# Antibody replacements against a Vibrio helix-turn-helix regulator

The target is a helix-turn-helix transcriptional regulator from Vibrio.

Target sequence: MNNINQPAKTNHQQTVQRLLTYSDVCEITNRSRKTIWAKVQNNSFPRPVKQGNRTVGWRQSDIELWINSNIGGSANA

Starting antibody Fv, with heavy (HC) and light (LC) chains each numbered sequentially: VH: QVQLVQSGAEVKKPGASVKVSCKASGYDIFYSYSHWVRQAPGQGLEWMGYIQPLFDNTKYNEKFKGKATMTSDTSASTAYMELSSLRSDDTAVYYCARAEPYSPGLLDYWGQGTTVTVSS VL: DIVMTQSPSTLSASVGDRVTITCKASQSIRTFLAWYQQKPGKAPKLLISDASRLQSGVPSRFSGSGSGTEFTLTISSLQPDDFATYFCQQTRSSPYTFGQGTKLEIK

Backbone model:
Amino acid sequence: MNNINQPAKTNHQQTVQRLLTYSDVCEITNRSRKTIWAKVQNNSFPRPVKQGNRTVGWRQSDIELWINSNIGGSANA
Amino acid sequence: QVQLVQSGAEVKKPGASVKVSCKASGYDIFYSYSHWVRQAPGQGLEWMGYIQPLFDNTKYNEKFKGKATMTSDTSASTAYMELSSLRSDDTAVYYCARAEPYSPGLLDYWGQGTTVTVSS
Amino acid sequence: DIVMTQSPSTLSASVGDRVTITCKASQSIRTFLAWYQQKPGKAPKLLISDASRLQSGVPSRFSGSGSGTEFTLTISSLQPDDFATYFCQQTRSSPYTFGQGTKLEIK
Repeated sequence: MNNINQPAKTNHQQTVQRLLTYSDVCEITNRSRKTIWAKVQNNSFPRPVKQGNRTVGWRQSDIELWINSNIGGSANA
Repeated sequence: QVQLVQSGAEVKKPGASVKVSCKASGYDIFYSYSHWVRQAPGQGLEWMGYIQPLFDNTKYNEKFKGKATMTSDTSASTAYMELSSLRSDDTAVYYCARAEPYSPGLLDYWGQGTTVTVSS
Repeated sequence: DIVMTQSPSTLSASVGDRVTITCKASQSIRTFLAWYQQKPGKAPKLLISDASRLQSGVPSRFSGSGSGTEFTLTISSLQPDDFATYFCQQTRSSPYTFGQGTKLEIK
């Protein structure tokens, strides 16, 4: 049994996921709004949640999956 | 358990530099935001900037551009802030704080603060 | 920059009182507002995120409300441990500015 079982798996466990805004996503990825928009259009970034034709935001889980895929997916924790 | 431990108090003369460290445990600073916040004596909190290693993202409050330099050593789990050309009005407590990856501005854990005193 | 203005600057109250602290933003921040508590000589502690979400371990006598440009922190029945300085902060976009603070003092 390992006795070093602090919560080191993921630092952002949340019971309720709020949507990430365009501003959040741009800040998280260090990219312009134009760049994010272009990546959505060419399927290289997760599709946003929409209300009608308006982008409301992104699910945190979708952004997390994209980040893990984009940074080379190290299996080491 | 998340913890941020800062380097000790510093007393400096005008014109000197100081480098404050912030050692993180319980999370990976590579994915997170390490923020710096200033509190001058008897005054409120002032956001200075952050560093996010994941996407090489560093942002400064314009007031502190050229004054503060924020760096990190992710292998040492440590963020740093260097203040250059110190003046007496740089006297303050300097806090580091964490924002989790998906809430860039929300400061959920704070270091204990580092008092920097600049006196002639 | 989004300017955050708190009122009042100082508030005197007694144990058991209900108090309300107000924070105004210079432009809409939707619900991207946090409240922090700071005691003398200590680091700030996050109390509330997203205008109304209590952080784990924060007593239920604390509550937050508001959206857009006006926000309130309410303490329904003051306890001795609640005498501190309170700060709001907008979390919508950098620079992540704070209100000037409200010092809550024992009457």

Every structure and binding outcome here comes from computation rather than experiment.

## HC CDR1 and CDR2

The first variant, HC D28E, is predicted to be harmless, ranking about level with the starting design, which remains the baseline for comparison. Neither aspartate nor the longer glutamate holds a steady target contact from this CDR1 position, although the modelled pose shifts.

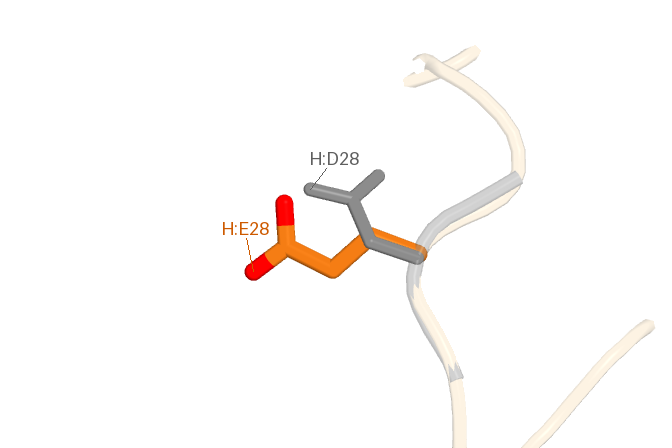
HC D28E, with the old binder laid onto the new pose and no target residue near enough to draw; close-ups show the old side chain in gray, the new one in orange and target residues in blue. Each close-up shows one of several predicted models, with close polar atoms joined by dashes; a bond that most other predictions lack is treated as absent in the text.

HC K59S, in CDR2, is predicted to be harmful. The lysine only grazes target E27, yet with serine the antibody cannot be placed reliably. A positive charge near that glutamate may matter more than so light a contact suggests.

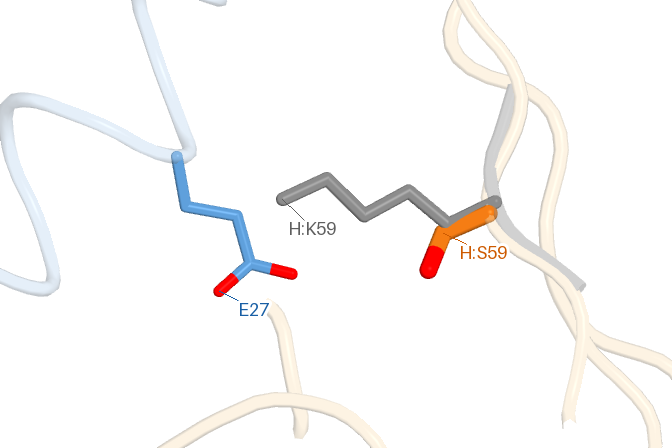
HC K59S laid onto the baseline pose, with target E27.

Back in CDR1, the prediction for HC D28T is harmful. Aspartate has no lasting target partner, and the threonine variant has no dependable pose. The contacts do not explain the loss.

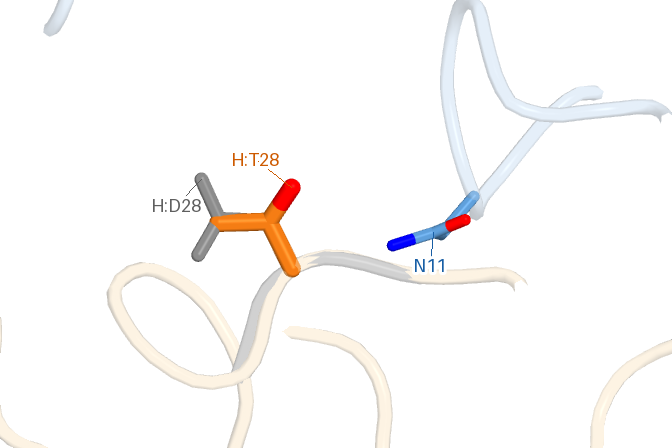
HC D28T laid onto the baseline pose, with target N11.

HC D28N also comes out as harmful in the prediction. Asparagine keeps roughly the shape of aspartate without its charge. Again the placement becomes uncertain, with no broken contact at this position to account for it.

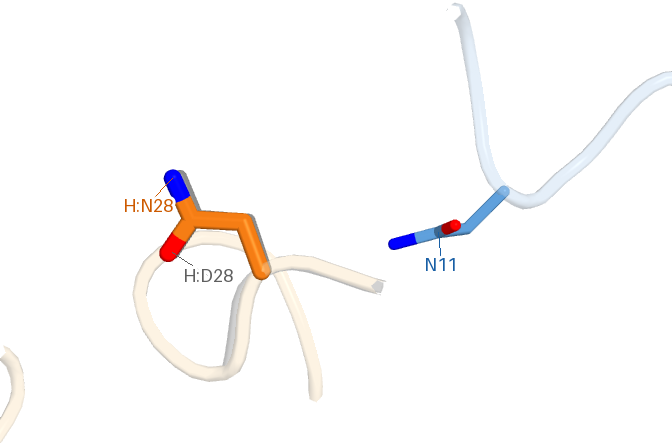
HC D28N laid onto the baseline pose, with target N11.

## HC CDR3 and the target helices

Replacement HC Y102K is predicted to be harmful. The tyrosine rests against target L20, Q60, E64 and I67, whereas lysine yields no trustworthy complex. Despite the nearby glutamate, this partly nonpolar surface probably makes a charge costly to bury.

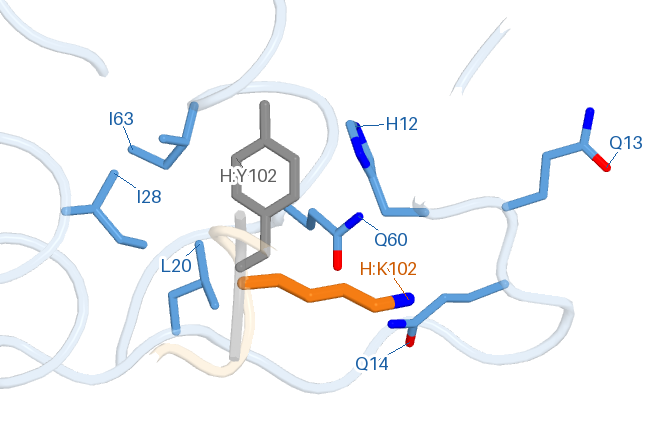
HC Y102K laid onto the baseline pose, with target residues including L20, I28, Q60 and I63.

HC Y102L is predicted to be helpful and becomes the baseline. In a shifted pose, leucine keeps target Q60 and E64 but exchanges L20 and I67 for I28 and I63. Its branched, nonpolar side chain may fit between these residues better than a ring does.

The neighbors adjust too. HC Y33 takes over from HC Q52 in hydrogen bonding to the backbone of target I28, and HC P104 settles against that isoleucine. HC Y50 and LC Y96 lose their packing with target E27.

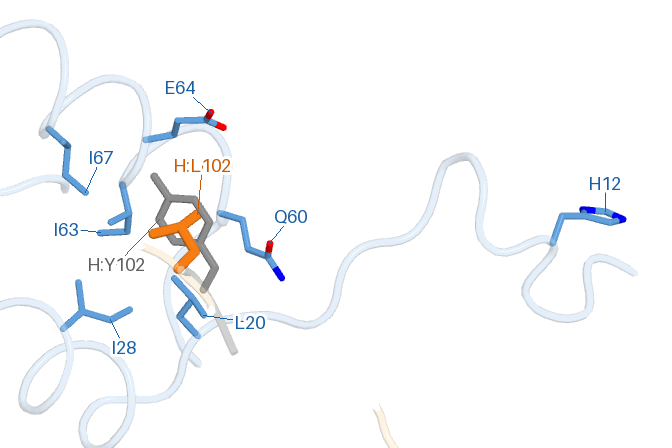
HC Y102L, with target residues including L20, I28, Q60, I63, E64 and I67.

## The HC CDR2 loop

With HC D56I, the predicted effect is harmful. The aspartate only brushes target N30 in the baseline, and isoleucine leaves the pose unresolved. A bulky, beta-branched residue may suit this loop less well than a small polar one.

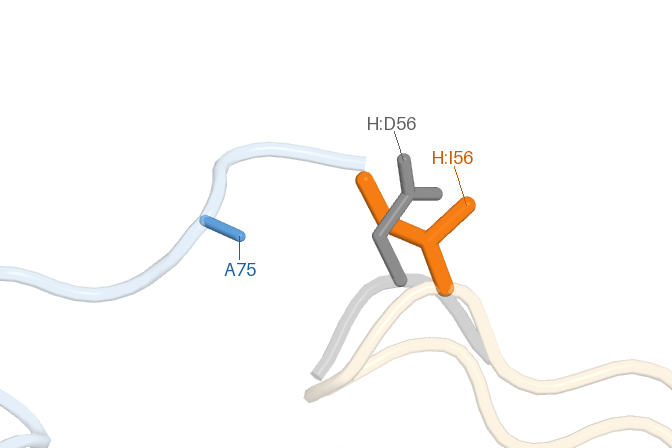
HC D56I, with target A75.

HC L54W is predicted to be harmless but brings no advantage, so leucine stays. Leucine lies against target I67 and I71, while tryptophan covers W66 and I67 and hydrogen bonds to the I67 backbone. The pose moves, adding hydrogen bonds from the HC F55 backbone to target R31, from LC R92 to target S23, and from the LC S94 backbone to target E27. Meanwhile, HC Y50 loses its bond to target E27 and HC F55 leaves target I28. These gains and losses plausibly cancel.

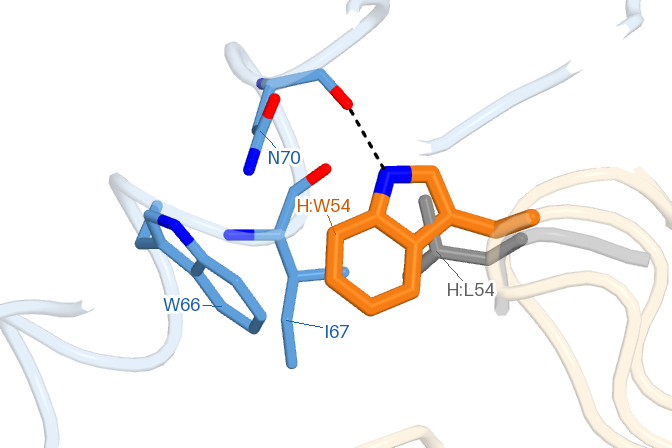
HC L54W, with the old binder laid onto the new pose beside target W66, I67 and N70.

## LC CDR1

LC F32R is predicted to be very helpful and joins HC Y102L in the baseline. Phenylalanine leans on target R18. Arginine preserves that packing and adds a salt bridge to target D24, which apparently outweighs having two positive charges close together. Elsewhere, HC L102 gains target L20, and the hydrogen bond to the target I28 backbone passes from HC Y33 back to HC Q52.

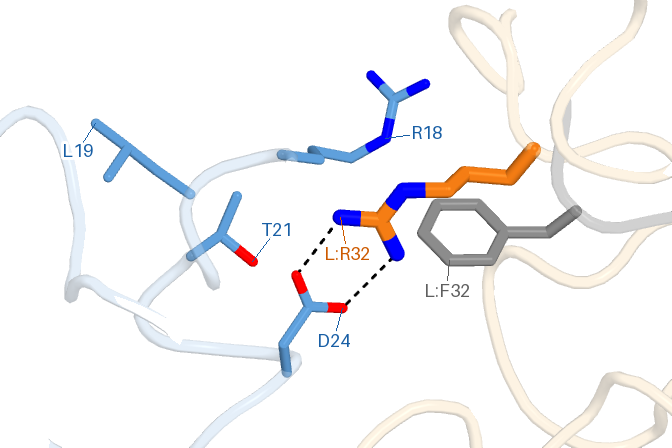
LC F32R, with target R18, L19, T21 and D24.

## HC CDR3 and the two CDR1 loops

The next variant, HC L102V, is predicted to be harmful. Valine retains target L20, Q60, I63 and E64 but lacks leucine's contact with I28, probably because it is one carbon shorter. HC Q52 also loses its bond to the target I28 backbone, and HC P104 comes away from target E27. Reach seems to matter here along with nonpolar character.

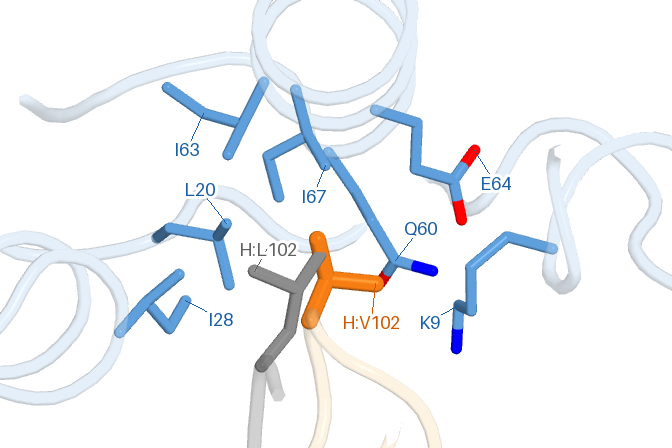
HC L102V, with target residues including L20, I28, Q60, I63 and E64.

For HC E100D, in CDR3, the prediction is harmful. Neither acid contacts the target steadily, but nearby HC L102 loses its packing with target L20 and I28. The glutamate may act indirectly, supporting the loop shape that presents the leucine.

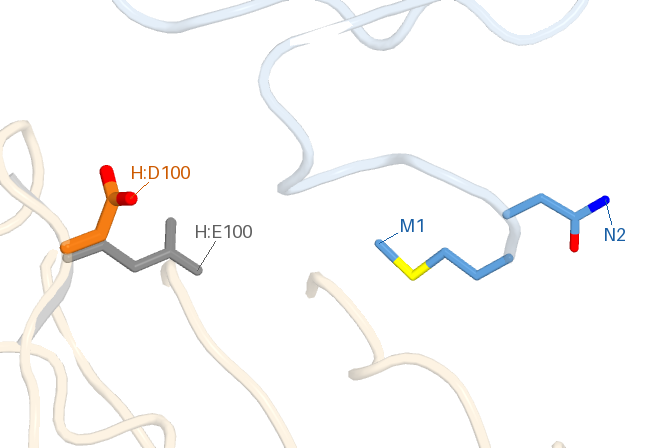
HC E100D, with target M1 and N2.

HC D28L is predicted to be harmless, leaving the ranking about the same, and is not kept. Neither residue has a persistent target contact. Since leucine is tolerated on this baseline, a simple need for negative charge cannot explain all the results at this position.

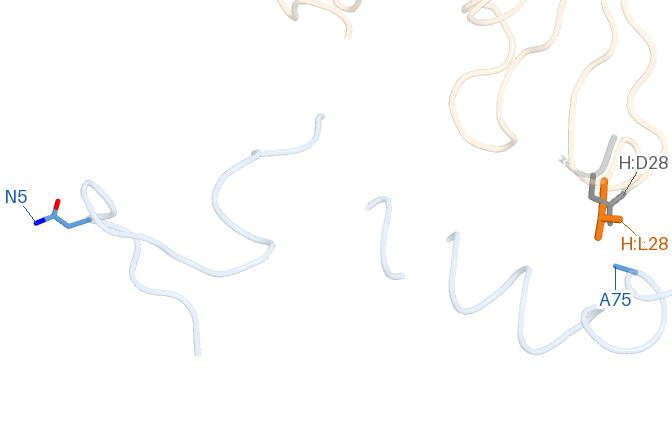
HC D28L, with target N5 and A75.

A harmful effect is predicted for LC R32K. Lysine keeps the salt bridge to target D24 but gives up the packing with R18, suggesting that arginine's broad, flat end supplies more than charge.

The pose also shifts. Hydrogen bonds form from HC Y33 to the target I28 backbone and from HC N57 to target N30, and LC R30 pairs with target D24. These apparently fail to make up for HC L54 leaving target I71 and for the lost bonds from HC Y50 to target E27 and from the HC F55 backbone to target N30.

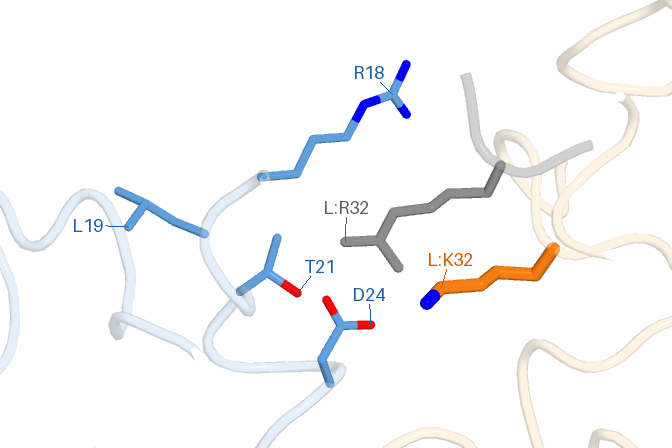
LC R32K, with target R18, L19, T21 and D24.

## The HC loops around target I28 and I67

HC P101L is predicted to be helpful and is carried into the baseline. Proline in this CDR3 position scarcely reaches target I28, whereas leucine fits against both I28 and I67. The added hydrophobic contact is a likely reason, although removing proline may also free the backbone. Next door, HC L102 gives up target I63.

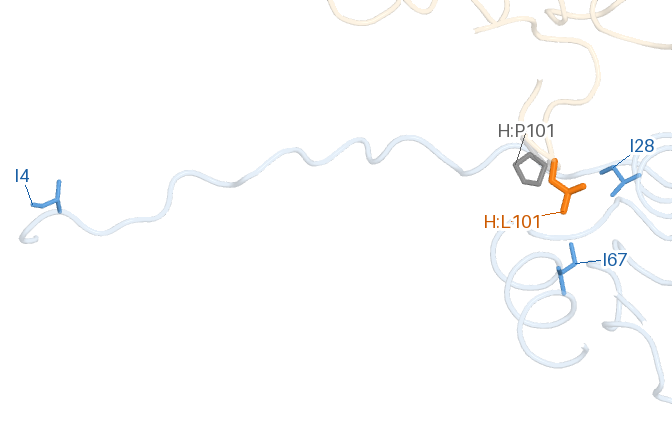
HC P101L, with target I4, I28 and I67.

On this baseline, HC L54W is predicted to be very harmful. Leucine now only skims target I67, while tryptophan presses against I67 and N70. Hydrogen bonds disappear from HC Y50 to target E27, from HC Q52 to the target I28 backbone, and from the HC F55 backbone to target N30. In their place, HC Y33 bonds to the target I28 backbone, HC N57 bonds to target N30, and LC R30 forms a salt bridge with target D24.

The same replacement appears harmless before LC F32R and HC P101L are present. Perhaps the interface can no longer rearrange favorably around a large ring, though neither replacement can be singled out as the cause.

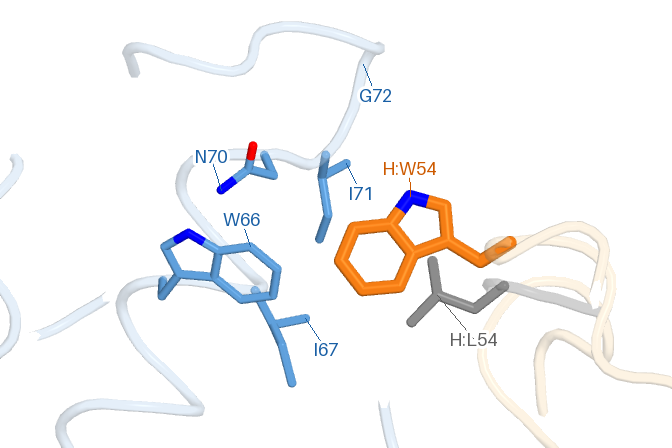
HC L54W, with target W66, I67, N70, I71 and G72.

In CDR1, HC Y33W is predicted to be helpful and is kept. Tyrosine makes only glancing contact with target E27 and I28, while tryptophan lies against both. Its larger ring probably fills space that tyrosine leaves open.

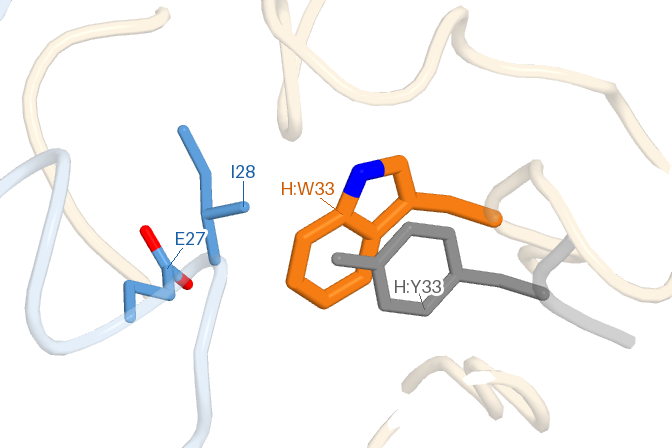
HC Y33W, with target E27 and I28.

## The whole interface

The best design combines HC Y33W, HC P101L, HC Y102L and LC F32R. It ranks far above the start in predicted binding, and its interface is modelled with confidence.

Final sequence: VH: QVQLVQSGAEVKKPGASVKVSCKASGYDIFYSWSHWVRQAPGQGLEWMGYIQPLFDNTKYNEKFKGKATMTSDTSASTAYMELSSLRSDDTAVYYCARAELLSPGLLDYWGQGTTVTVSS VL: DIVMTQSPSTLSASVGDRVTITCKASQSIRTRLAWYQQKPGKAPKLLISDASRLQSGVPSRFSGSGSGTEFTLTISSLQPDDFATYFCQQTRSSPYTFGQGTKLEIK

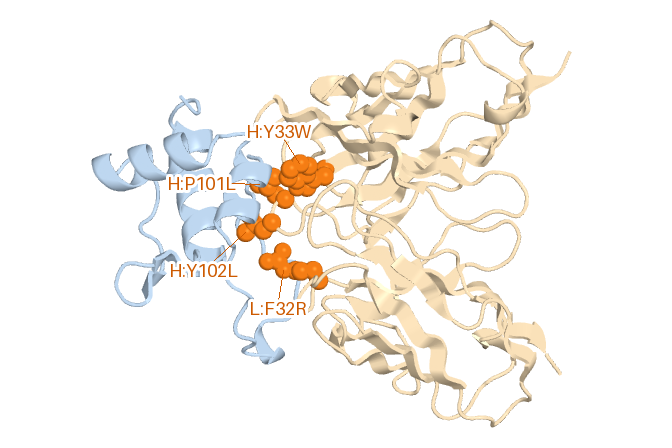
The final complex, with the target in pale blue, the binder in pale orange and side chains that differ from the start as orange spheres.

The predictions favor nonpolar side chains with enough reach to surround target I28. Tryptophan at HC 33 and leucines at HC 101 and 102 all meet it, as does HC F55. In the final model, HC L101 also touches target I4, and HC L102 extends across target L20, Q60 and E64.

Beside this patch, they favor arginine at LC 32, which both pairs with target D24 and lies against R18. Polar partners complete the modelled interface, though they are not varied directly. LC D50 forms a salt bridge with target R18, HC Y50 and LC Y96 hydrogen bond to target E27, and HC Q52 and N57 bond to the target backbone at I28 and E27, respectively.

The predictions disfavor lysine or valine at HC 102, lysine in place of LC R32, and tryptophan at HC 54 once LC R32 and HC L101 are present. They also favor leaving HC D56, K59 and E100 alone and avoiding threonine or asparagine at HC 28, since even a residue with little target contact can be costly to replace.